# Sequence changes in a minibinder directed at methionine–tRNA ligase

The target is methionine–tRNA ligase, the enzyme that attaches methionine to its tRNA, and the sequence used may represent a single domain. The starting design is a helical minibinder of 86 residues.

Target sequence: MPEEASYKDFKKLDIRIGTIKICEKVEGSDKLYRLKVDCGEDELRQILSSLVDYYSAEELVGKVIPVIVNLKPAKIFGEMSYGMLLAAEIDDKCVLLTTDKPIENGAKIT

Starting binder: GKYSEEDRKILREFIEKAKKAKDAEEVFEVAMEFYDVMEEKGSKELLKEGKAVQNPFTAEYAASRGNEEKLKKNAKIYIKKLEKLQ

This is the structural model for those sequences.
Amino acid sequence: MPEEASYKDFKKLDIRIGTIKICEKVEGSDKLYRLKVDCGEDELRQILSSLVDYYSAEELVGKVIPVIVNLKPAKIFGEMSYGMLLAAEIDDKCVLLTTDKPIENGAKIT
Amino acid sequence: GKYSEEDRKILREFIEKAKKAKDAEEVFEVAMEFYDVMEEKGSKELLKEGKAVQNPFTAEYAASRGNEEKLKKNAKIYIKKLEKLQ
Repeated sequence: MPEEASYKDFKKLDIRIGTIKICEKVEGSDKLYRLKVDCGEDELRQILSSLVDYYSAEELVGKVIPVIVNLKPAKIFGEMSYGMLLAAEIDDKCVLLTTDKPIENGAKIT
Repeated sequence: GKYSEEDRKILREFIEKAKKAKDAEEVFEVAMEFYDVMEEKGSKELLKEGKAVQNPFTAEYAASRGNEEKLKKNAKIYIKKLEKLQ
């Protein structure tokens, strides 16, 4: 069983609602999209995500999803990624989460 | 290709750091530092061949999120591929 987390541990994450505005395959990779996500900020947030096997780019553009925005920046396949989308995975399925009702980009998840 | 003495020094340093890492997350952090040092101090040959090892590892790290067995295997593969560059 995983170690128990405290409420303080949970509060370390800053998770916001964002909308995927741009989705392009990463050249040379068979797994990665480069996403530009509107998280309610002045600039779109670039995120690299391993979704090519599960979604087409057309399916992803316009999706409203939760984004962890305070992860340490990571260089993935030579490109900077500034956050992570949340997905549910079981076996060979990977499914993104979305909102039950409309809400603005940048809304905080608690 | 042929590496300079500086390139070989960089490789030895980062191979040792990766082998001493306590878990796959630390191996990933070492890999990120290695990339930065290659860009700053490495030859074109080291950067090219280092990226060929680095890019698949970082892509697999991203794809393996939450699966500790995959993360551990990918970190071991990464270290072996780095050693092969020497």

The site on the target centres on a strand carrying Ala74, Lys75 and Ile76, followed by the loop residues Phe77 and Gly78. The stretch from Ser29 to Leu32 lies alongside, and Ser50, Lys72 and Glu89 also contribute. The binder meets this surface mainly with its second and third helices.

All structures and outcomes come from a predictive model, and real binding may differ. Each step mutates the best design so far, and its mutations are kept only where stated.

## 1. Positions 6, 16 and 24

The binder receives glutamine in place of Glu6, alanine in place of Glu16 and proline in place of Ala24, none of which holds a steady target contact. Against the starting design, predicted binding is a tie. The new residues also stay clear of the target, probably explaining the indifference.

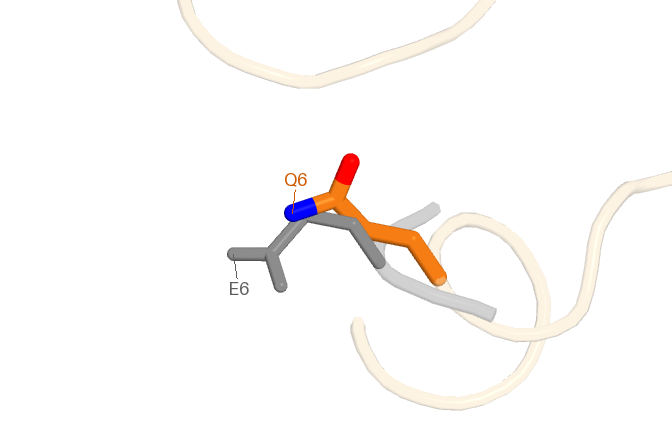
Glutamine in place of Glu6, with no target residue near enough to draw; close-ups show old side chains in gray, new ones in orange and target residues in blue. Here and below, any dashes link polar atoms that lie close in one sampled model; the text counts only contacts that most of the models share.

## 2. Positions 29, 39 and 60

This step puts aspartate in place of Glu29 and of Glu39, and tyrosine in place of Glu60. Glu29 and Glu60 form salt bridges with target Lys72 and Lys31, while Glu39 grazes Lys75. The mutations are predicted to make the binder far less potent. No reliable binding geometry emerges; shortening or removing the acids may leave those lysines unpaired.

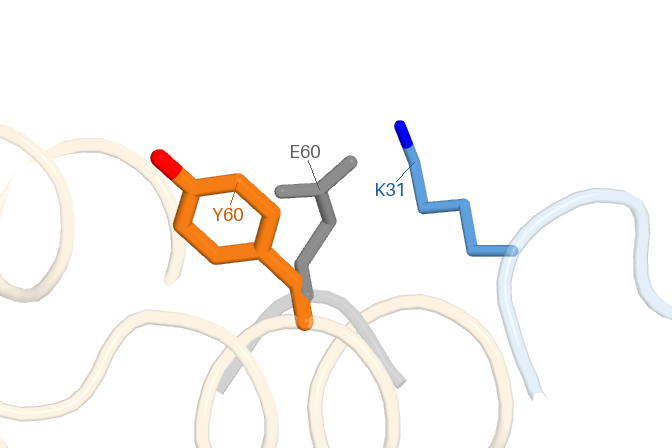
Tyrosine in place of Glu60 near target Lys31, overlaid on the earlier pose.

## 3. Positions 35, 55 and 58

Tryptophan goes in place of Tyr35 and of Thr58, and serine in place of Asn55. Tyr35 lies against target Lys75 and Gly78, and Asn55 against Phe77. Thr58 touches Ile76 and hydrogen-bonds to the Phe77 backbone. The variant is expected to bind far less tightly than the best design so far. Its placement is uncertain, perhaps because two large rings crowd the central strand.

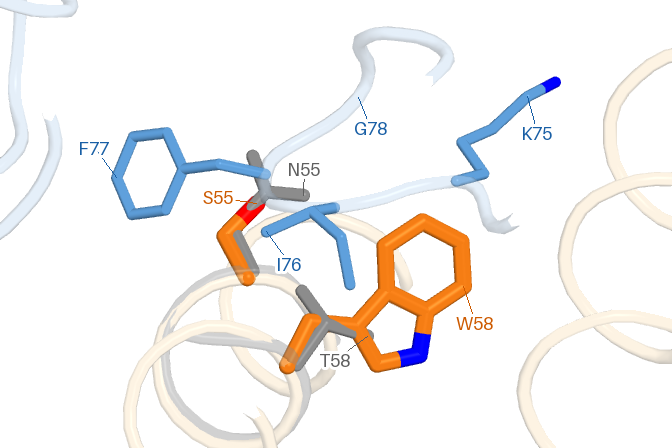
Tryptophan at 58 and serine at 55 beside target Lys75 to Gly78, overlaid on the earlier pose.

## 4. Positions 29, 55 and 63

The mutations are aspartate in place of Glu29, methionine in place of Asn55 and glutamine in place of Ala63. The originals respectively pair with target Lys72, rest on Phe77 and brush Ser50. The best design so far holds a large predicted advantage. The model cannot place the variant with confidence. Aspartate may again fall short of Lys72, although it is never tested alone.

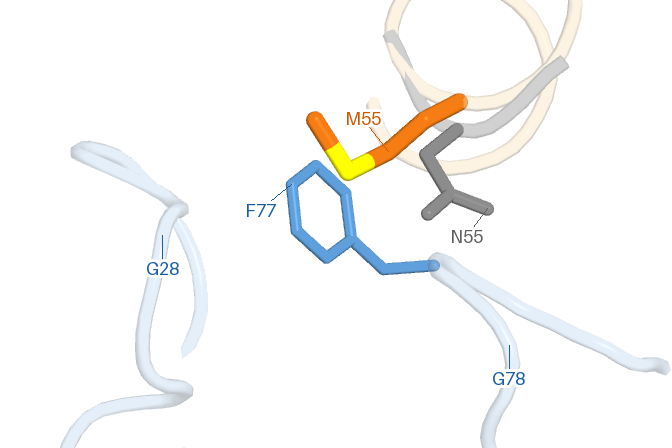
Methionine in place of Asn55 near target Gly28, Phe77 and Gly78, overlaid on the earlier pose.

## 5. Positions 32 and 59

Glutamate is introduced in place of both Met32, which touches target Ala74, and Ala59, which touches target Leu32. The pair is predicted to make the binder more potent, and both are carried forward. Glu32 hydrogen-bonds to the target's Lys75 backbone. Glu59 hydrogen-bonds to target Ser29 and lies along Lys31, Leu32 and Phe77. Glutamate probably suits these sites because its methylenes can pack while its carboxylate reaches a donor.

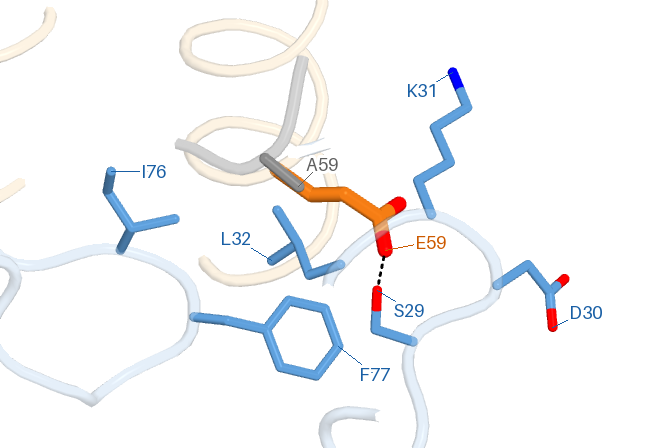
Glutamate in place of Ala59 among target Ser29 to Leu32, Ile76 and Phe77.

## 6. Positions 39 and 60

Lysine goes in place of Glu39 and glutamine in place of Glu60, which at this stage form salt bridges with target Lys75 and Lys31. The variant should, by prediction, bind far less tightly. Neither replacement keeps a steady contact, and the binder shifts, losing the Glu32 hydrogen bond and some packing by Phe28 and Tyr35. Removing negative charge opposite target lysines is a plausible cause.

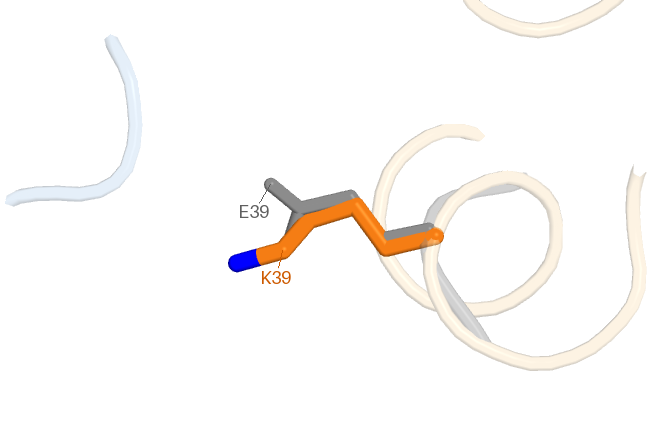
Lysine in place of Glu39, with the old binder overlaid on the new pose and no target residue in range.

## 7. Positions 36, 58, 59 and 65

The binder takes glutamate in place of Asp36, tyrosine in place of Thr58, tryptophan in place of Glu59 and leucine in place of Arg65. Asp36 pairs with target Lys75, Thr58 and Glu59 adjoin Phe77, and Arg65 engages Ser50 and Glu89. The computed comparison strongly favors the best design so far. No dependable complex is found, possibly because neighboring aromatics overfill the space around target Phe77.

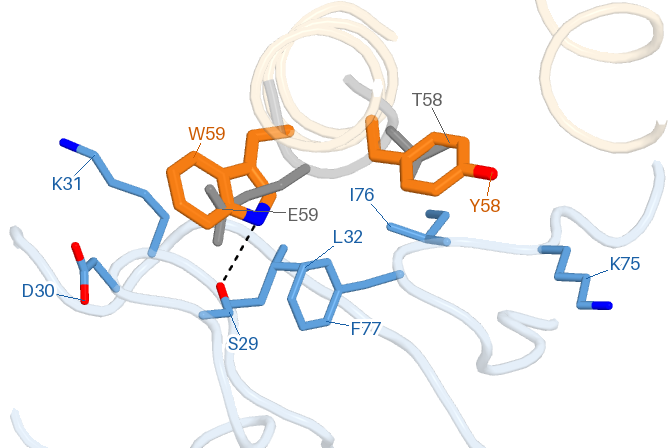
Tryptophan at 59 and tyrosine at 58 facing target Ser29 to Leu32 and Lys75 to Phe77.

## 8. Positions 28, 59, 62 and 65

This step places histidine in place of Phe28, methionine in place of Glu59, and isoleucine in place of both Ala62 and Arg65. Phe28 covers target Ala74 and Ile76, Ala62 also meets Ile76, Glu59 bonds to Ser29, and Arg65 pairs with Glu89. Predicted potency falls sharply. The binder's position is unresolved, though disturbed packing around target Ile76 could contribute.

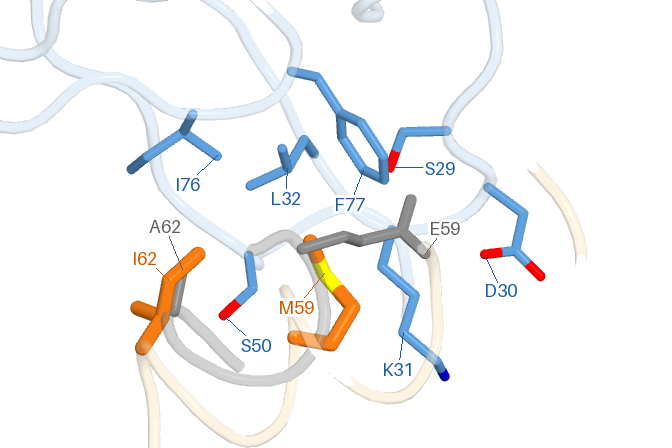
Methionine at 59 and isoleucine at 62 near target Ser29 to Leu32, Ile76 and Phe77.

## 9. Positions 55 and 56

Tryptophan stands in place of Asn55, which rests on target Phe77, and leucine in place of Pro56, which only skims it. The variant is expected to bind less tightly. Trp55 reaches target Phe77 and Gly78, while Leu56 remains marginal. Binder Asp36 and Glu39 both lose their salt bridges to Lys75, suggesting that the added bulk displaces the second helix.

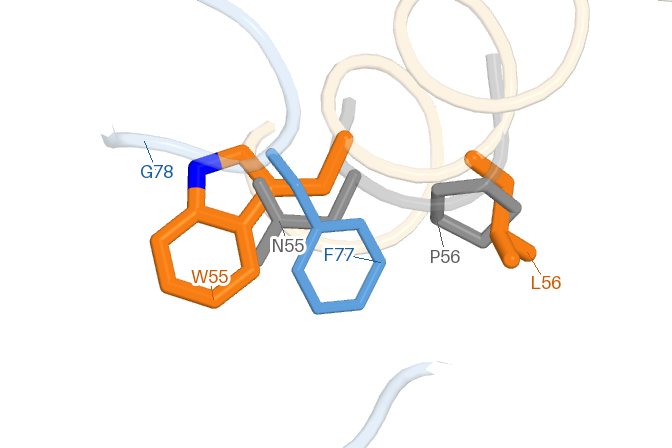
Tryptophan at 55 and leucine at 56 beside target Phe77 and Gly78.

## 10. Positions 58 and 60

Valine goes in place of Thr58, the partner of the target's Phe77 backbone, and asparagine in place of Glu60, the partner of Lys31. The predicted advantage lies heavily with the best design so far. Val58 touches target Ile76 and Phe77 but lacks a hydroxyl, and Asn60 offers Lys31 only a neutral hydrogen bond. Similar shape and polarity apparently cannot replace the original interactions.

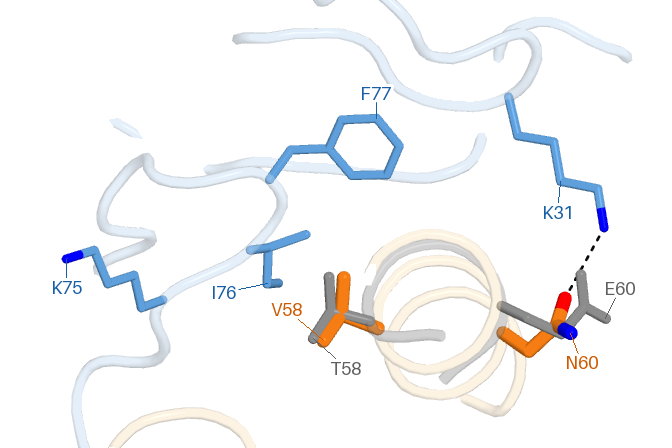
Valine at 58 and asparagine at 60 with target Lys31 and Lys75 to Phe77.

## 11. Positions 28, 36, 56 and 63

The mutations are glutamate in place of Phe28, tyrosine in place of Asp36 and of Pro56, and threonine in place of Ala63. Phe28 covers target Ala74 and Ile76, Asp36 pairs with Lys75, and the others make glancing contacts. The modelled binder becomes less potent. Thr63 gains a hydrogen bond to target Ser50, but the other three replacements hold no steady contact. Losses along the central strand probably outweigh that gain.

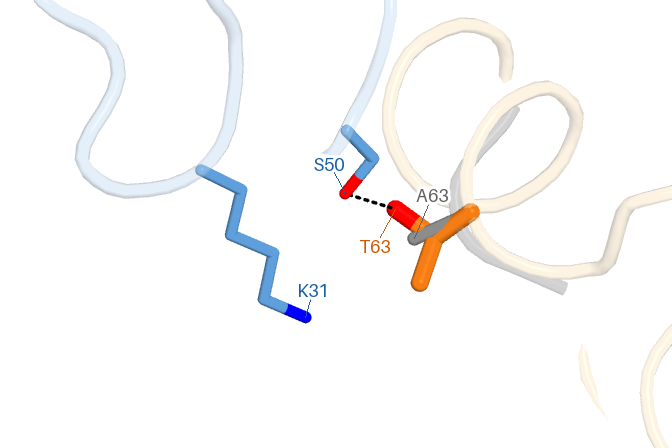
Threonine in place of Ala63 near target Lys31 and Ser50.

## 12. Positions 6, 31 and 54

The binder receives glutamine in place of Glu6, serine in place of Ala31 and histidine in place of Gln54, none previously in steady target contact. The variant is predicted to bind more tightly, and all three are carried forward. His54 settles against target Phe77, and Glu59 gains a hydrogen bond to the target's Asp30 backbone. Only the histidine reaches the target, making its ring a likely, though unisolated, contributor.

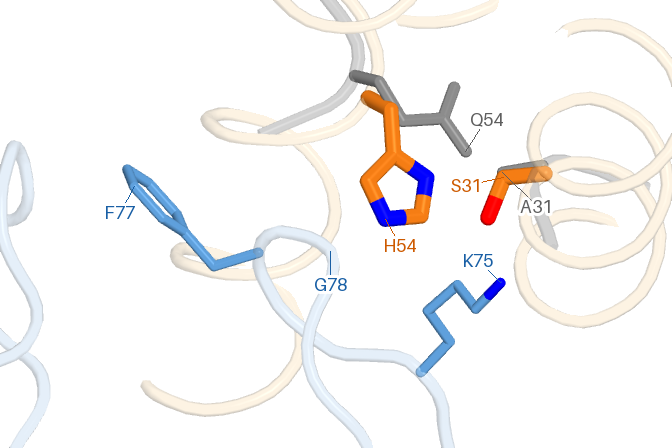
Histidine at 54 and serine at 31, with target Lys75, Phe77 and Gly78.

## 13. Positions 57, 65 and 75

Tyrosine goes in place of Phe57, isoleucine in place of Arg65 and glycine in place of binder Ala75. Only Arg65 engages the target, through the Ser50 backbone and a salt bridge to Glu89. Computed binding is level with the best design so far. Ile65 merely brushes target Met84 and the others make no steady contact, so the arginine's interactions appear dispensable.

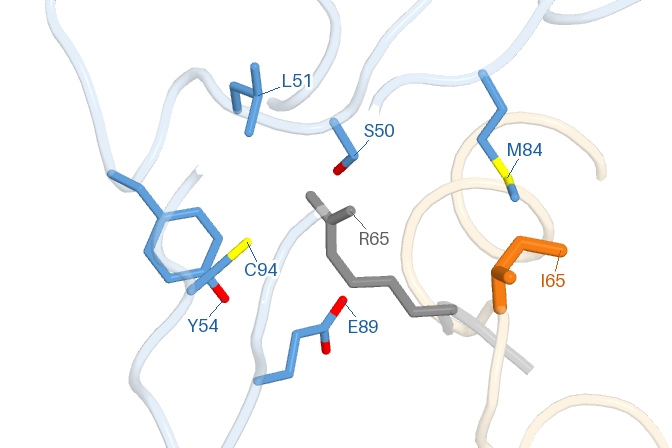
Isoleucine in place of Arg65 near target Ser50, Met84 and Glu89.

## 14. Positions 62 and 63

This step puts valine in place of Ala62, which touches target Ile76, and leucine in place of Ala63, which grazes Lys31 and Ser50. The binder is predicted to become far less potent. Val62 adds contact with target Leu32, and Leu63 presses on Ser50, but the salt bridge from Glu60 to Lys31 disappears. The larger side chains may hold the third helix out of position.

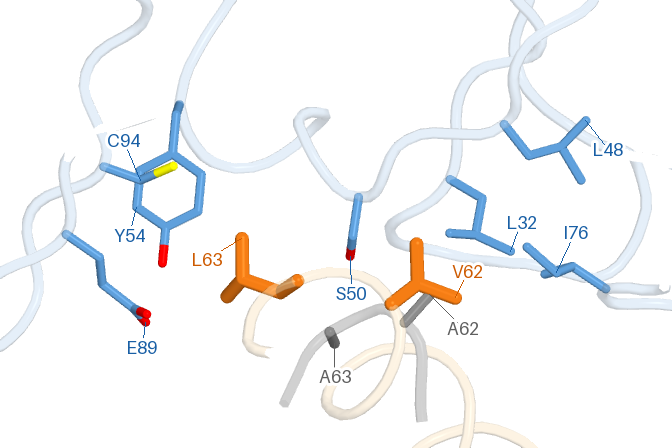
Valine at 62 and leucine at 63 among target Leu32, Ser50 and Ile76.

## 15. Positions 49, 65, 75 and 81

The binder takes aspartate in place of Glu49, isoleucine in place of Arg65, glycine in place of Ala75 and glutamate in place of Lys81. Again only Arg65 contacts the target, at Ser50 and Glu89. The variant should bind more tightly in the model, and all four are carried forward. Ile65 skims target Met84 and Glu89, and the rest stay clear. The contacts do not explain the gain, particularly as Ile65 and Gly75 also feature in the tie of step 13.

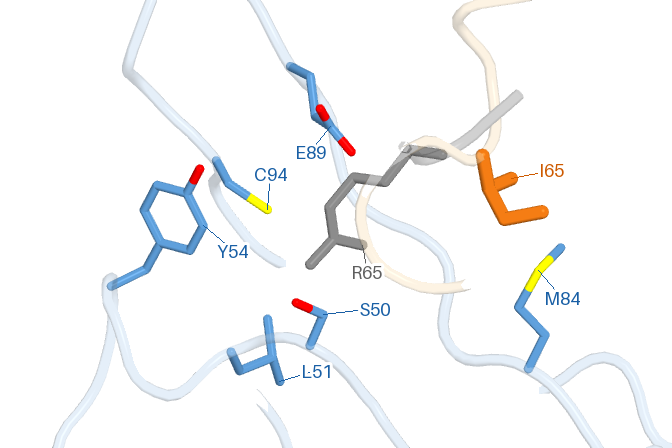
Isoleucine in place of Arg65 beside target Ser50, Met84 and Glu89.

## 16. Positions 47, 64 and 73

Lysine goes in place of Leu47, asparagine in place of Ser64 and glutamate in place of Lys73, all without steady target contacts. Neither design has a predicted advantage. The replacements likewise stay off the interface, and Phe28 loses its contact with target Ile76 at no evident cost.

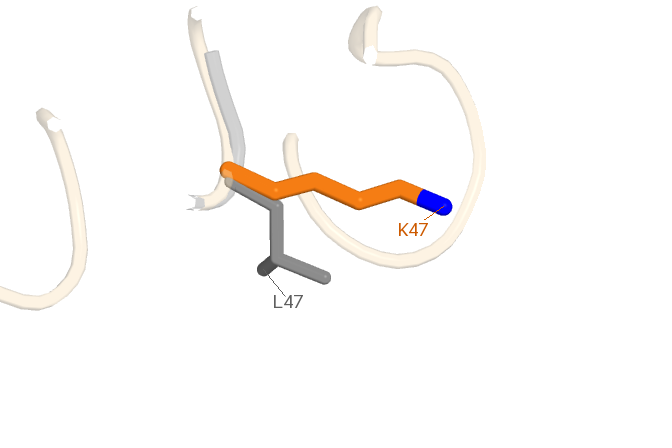
Lysine in place of Leu47, with no target residue near enough to draw.

## 17. Positions 36, 59 and 62

The mutations are glycine in place of Asp36, aspartate in place of Glu59 and leucine in place of Ala62. Asp36 pairs with target Lys75, Glu59 spans Ser29 to Leu32 and Phe77, and Ala62 meets Ile76. Modelled potency drops steeply. Gly36 forfeits the salt bridge. Asp59 keeps its hydrogen bonds but loses target Leu32 and Phe77, and sits near the like-charged Asp30. Leu62 reaches target Leu32 and Ile76, yet several second-helix contacts vanish, suggesting crowding.

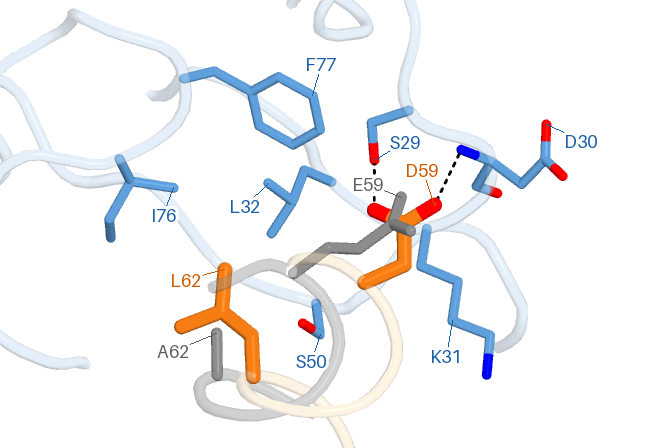
Aspartate at 59 and leucine at 62 facing target Ser29 to Leu32, Ile76 and Phe77.

## 18. Positions 25, 28, 29 and 59

Glutamine goes in place of Glu25 and of Glu59, isoleucine in place of Phe28, and arginine in place of Glu29. Glu25 has no steady partner, Phe28 covers target Ala74 and Ile76, Glu29 pairs with Lys72, and Glu59 bonds to Ser29 and Asp30. The variant is expected to bind less tightly. Gln59 preserves much of the glutamate's network, but Ile28 loses contact and Arg29 trades the salt bridge for target Pro73's backbone. These two losses are plausible causes.

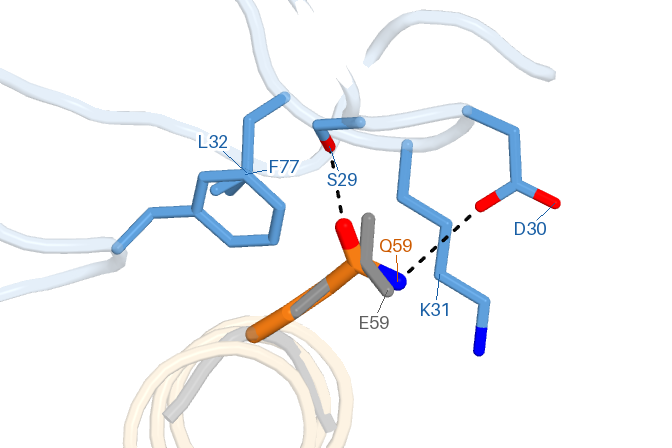
Glutamine in place of Glu59 with target Ser29 to Leu32 and Phe77.

## 19. Positions 3, 4, 28 and 54

The binder receives leucine in place of Tyr3 and of Phe28, threonine in place of Ser4, and asparagine in place of His54. Tyr3 and Ser4 lack steady contacts, and Phe28 covers target Ala74 and Ile76. His54 now touches Lys75 and Phe77 and hydrogen-bonds to the Gly78 backbone. The prediction favors the best design so far by a wide margin. No trustworthy arrangement emerges, perhaps because two interface rings are removed together.

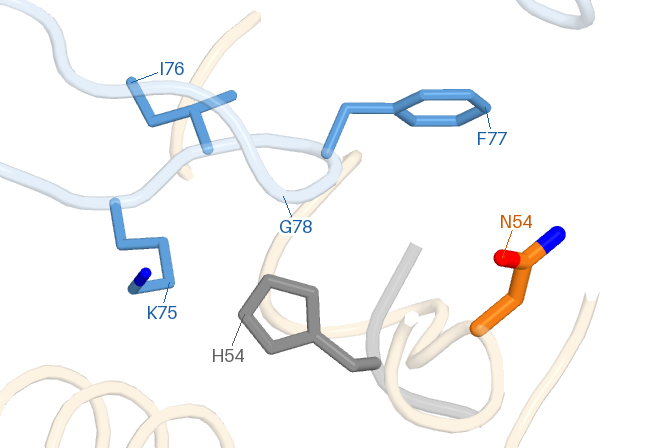
Asparagine in place of His54 beside target Lys75 to Gly78, overlaid on the earlier pose.

## The resulting design and the target's preferences

The best design overall comes from step 15 and includes the mutations of steps 5 and 12. Its interface is modelled confidently, and it is predicted to bind far better than the starting design.

Final binder: GKYSEQDRKILREFIEKAKKAKDAEEVFEVSEEFYDVMEEKGSKELLKDGKAVHNPFTEEYAASIGNEEKLKKNGKIYIKELEKLQ

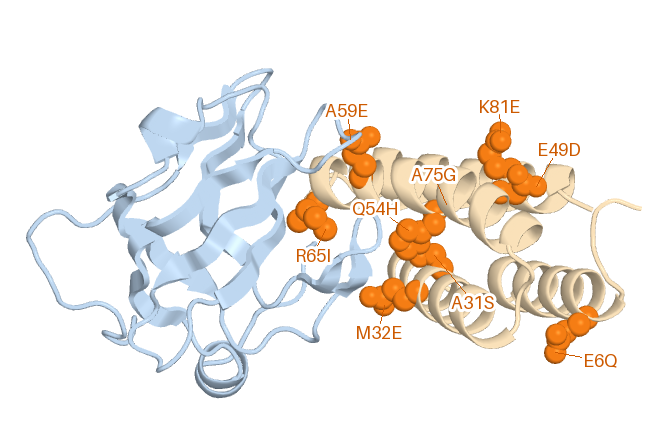
The final complex, with the target in pale blue, the binder in pale orange and side chains that differ from the start as orange spheres.

Because mutations always come in groups, preferences at single positions remain inferences. The predictions favor a binder that covers the target's Ala74 to Gly78 segment with rings at Phe28, Tyr35 and His54, while Glu32, His54 and Thr58 hydrogen-bond to its backbone. They also favor acids opposite the target's lysines: Glu29 for Lys72, Asp36 for Lys75 and Glu60 for Lys31. Position 59 suits glutamate, which is long enough to pack against target Leu32 and Phe77 while bonding to Ser29 and Asp30. The salt bridge from position 65 appears optional.

The predictions disfavor replacing Phe28, removing or shortening those acids, and giving up the hydroxyl of Thr58. They also disfavor extra bulk at binder positions 55, 58, 62 and 63, where asparagine, threonine and the two alanines appear to let the third helix sit close to the target.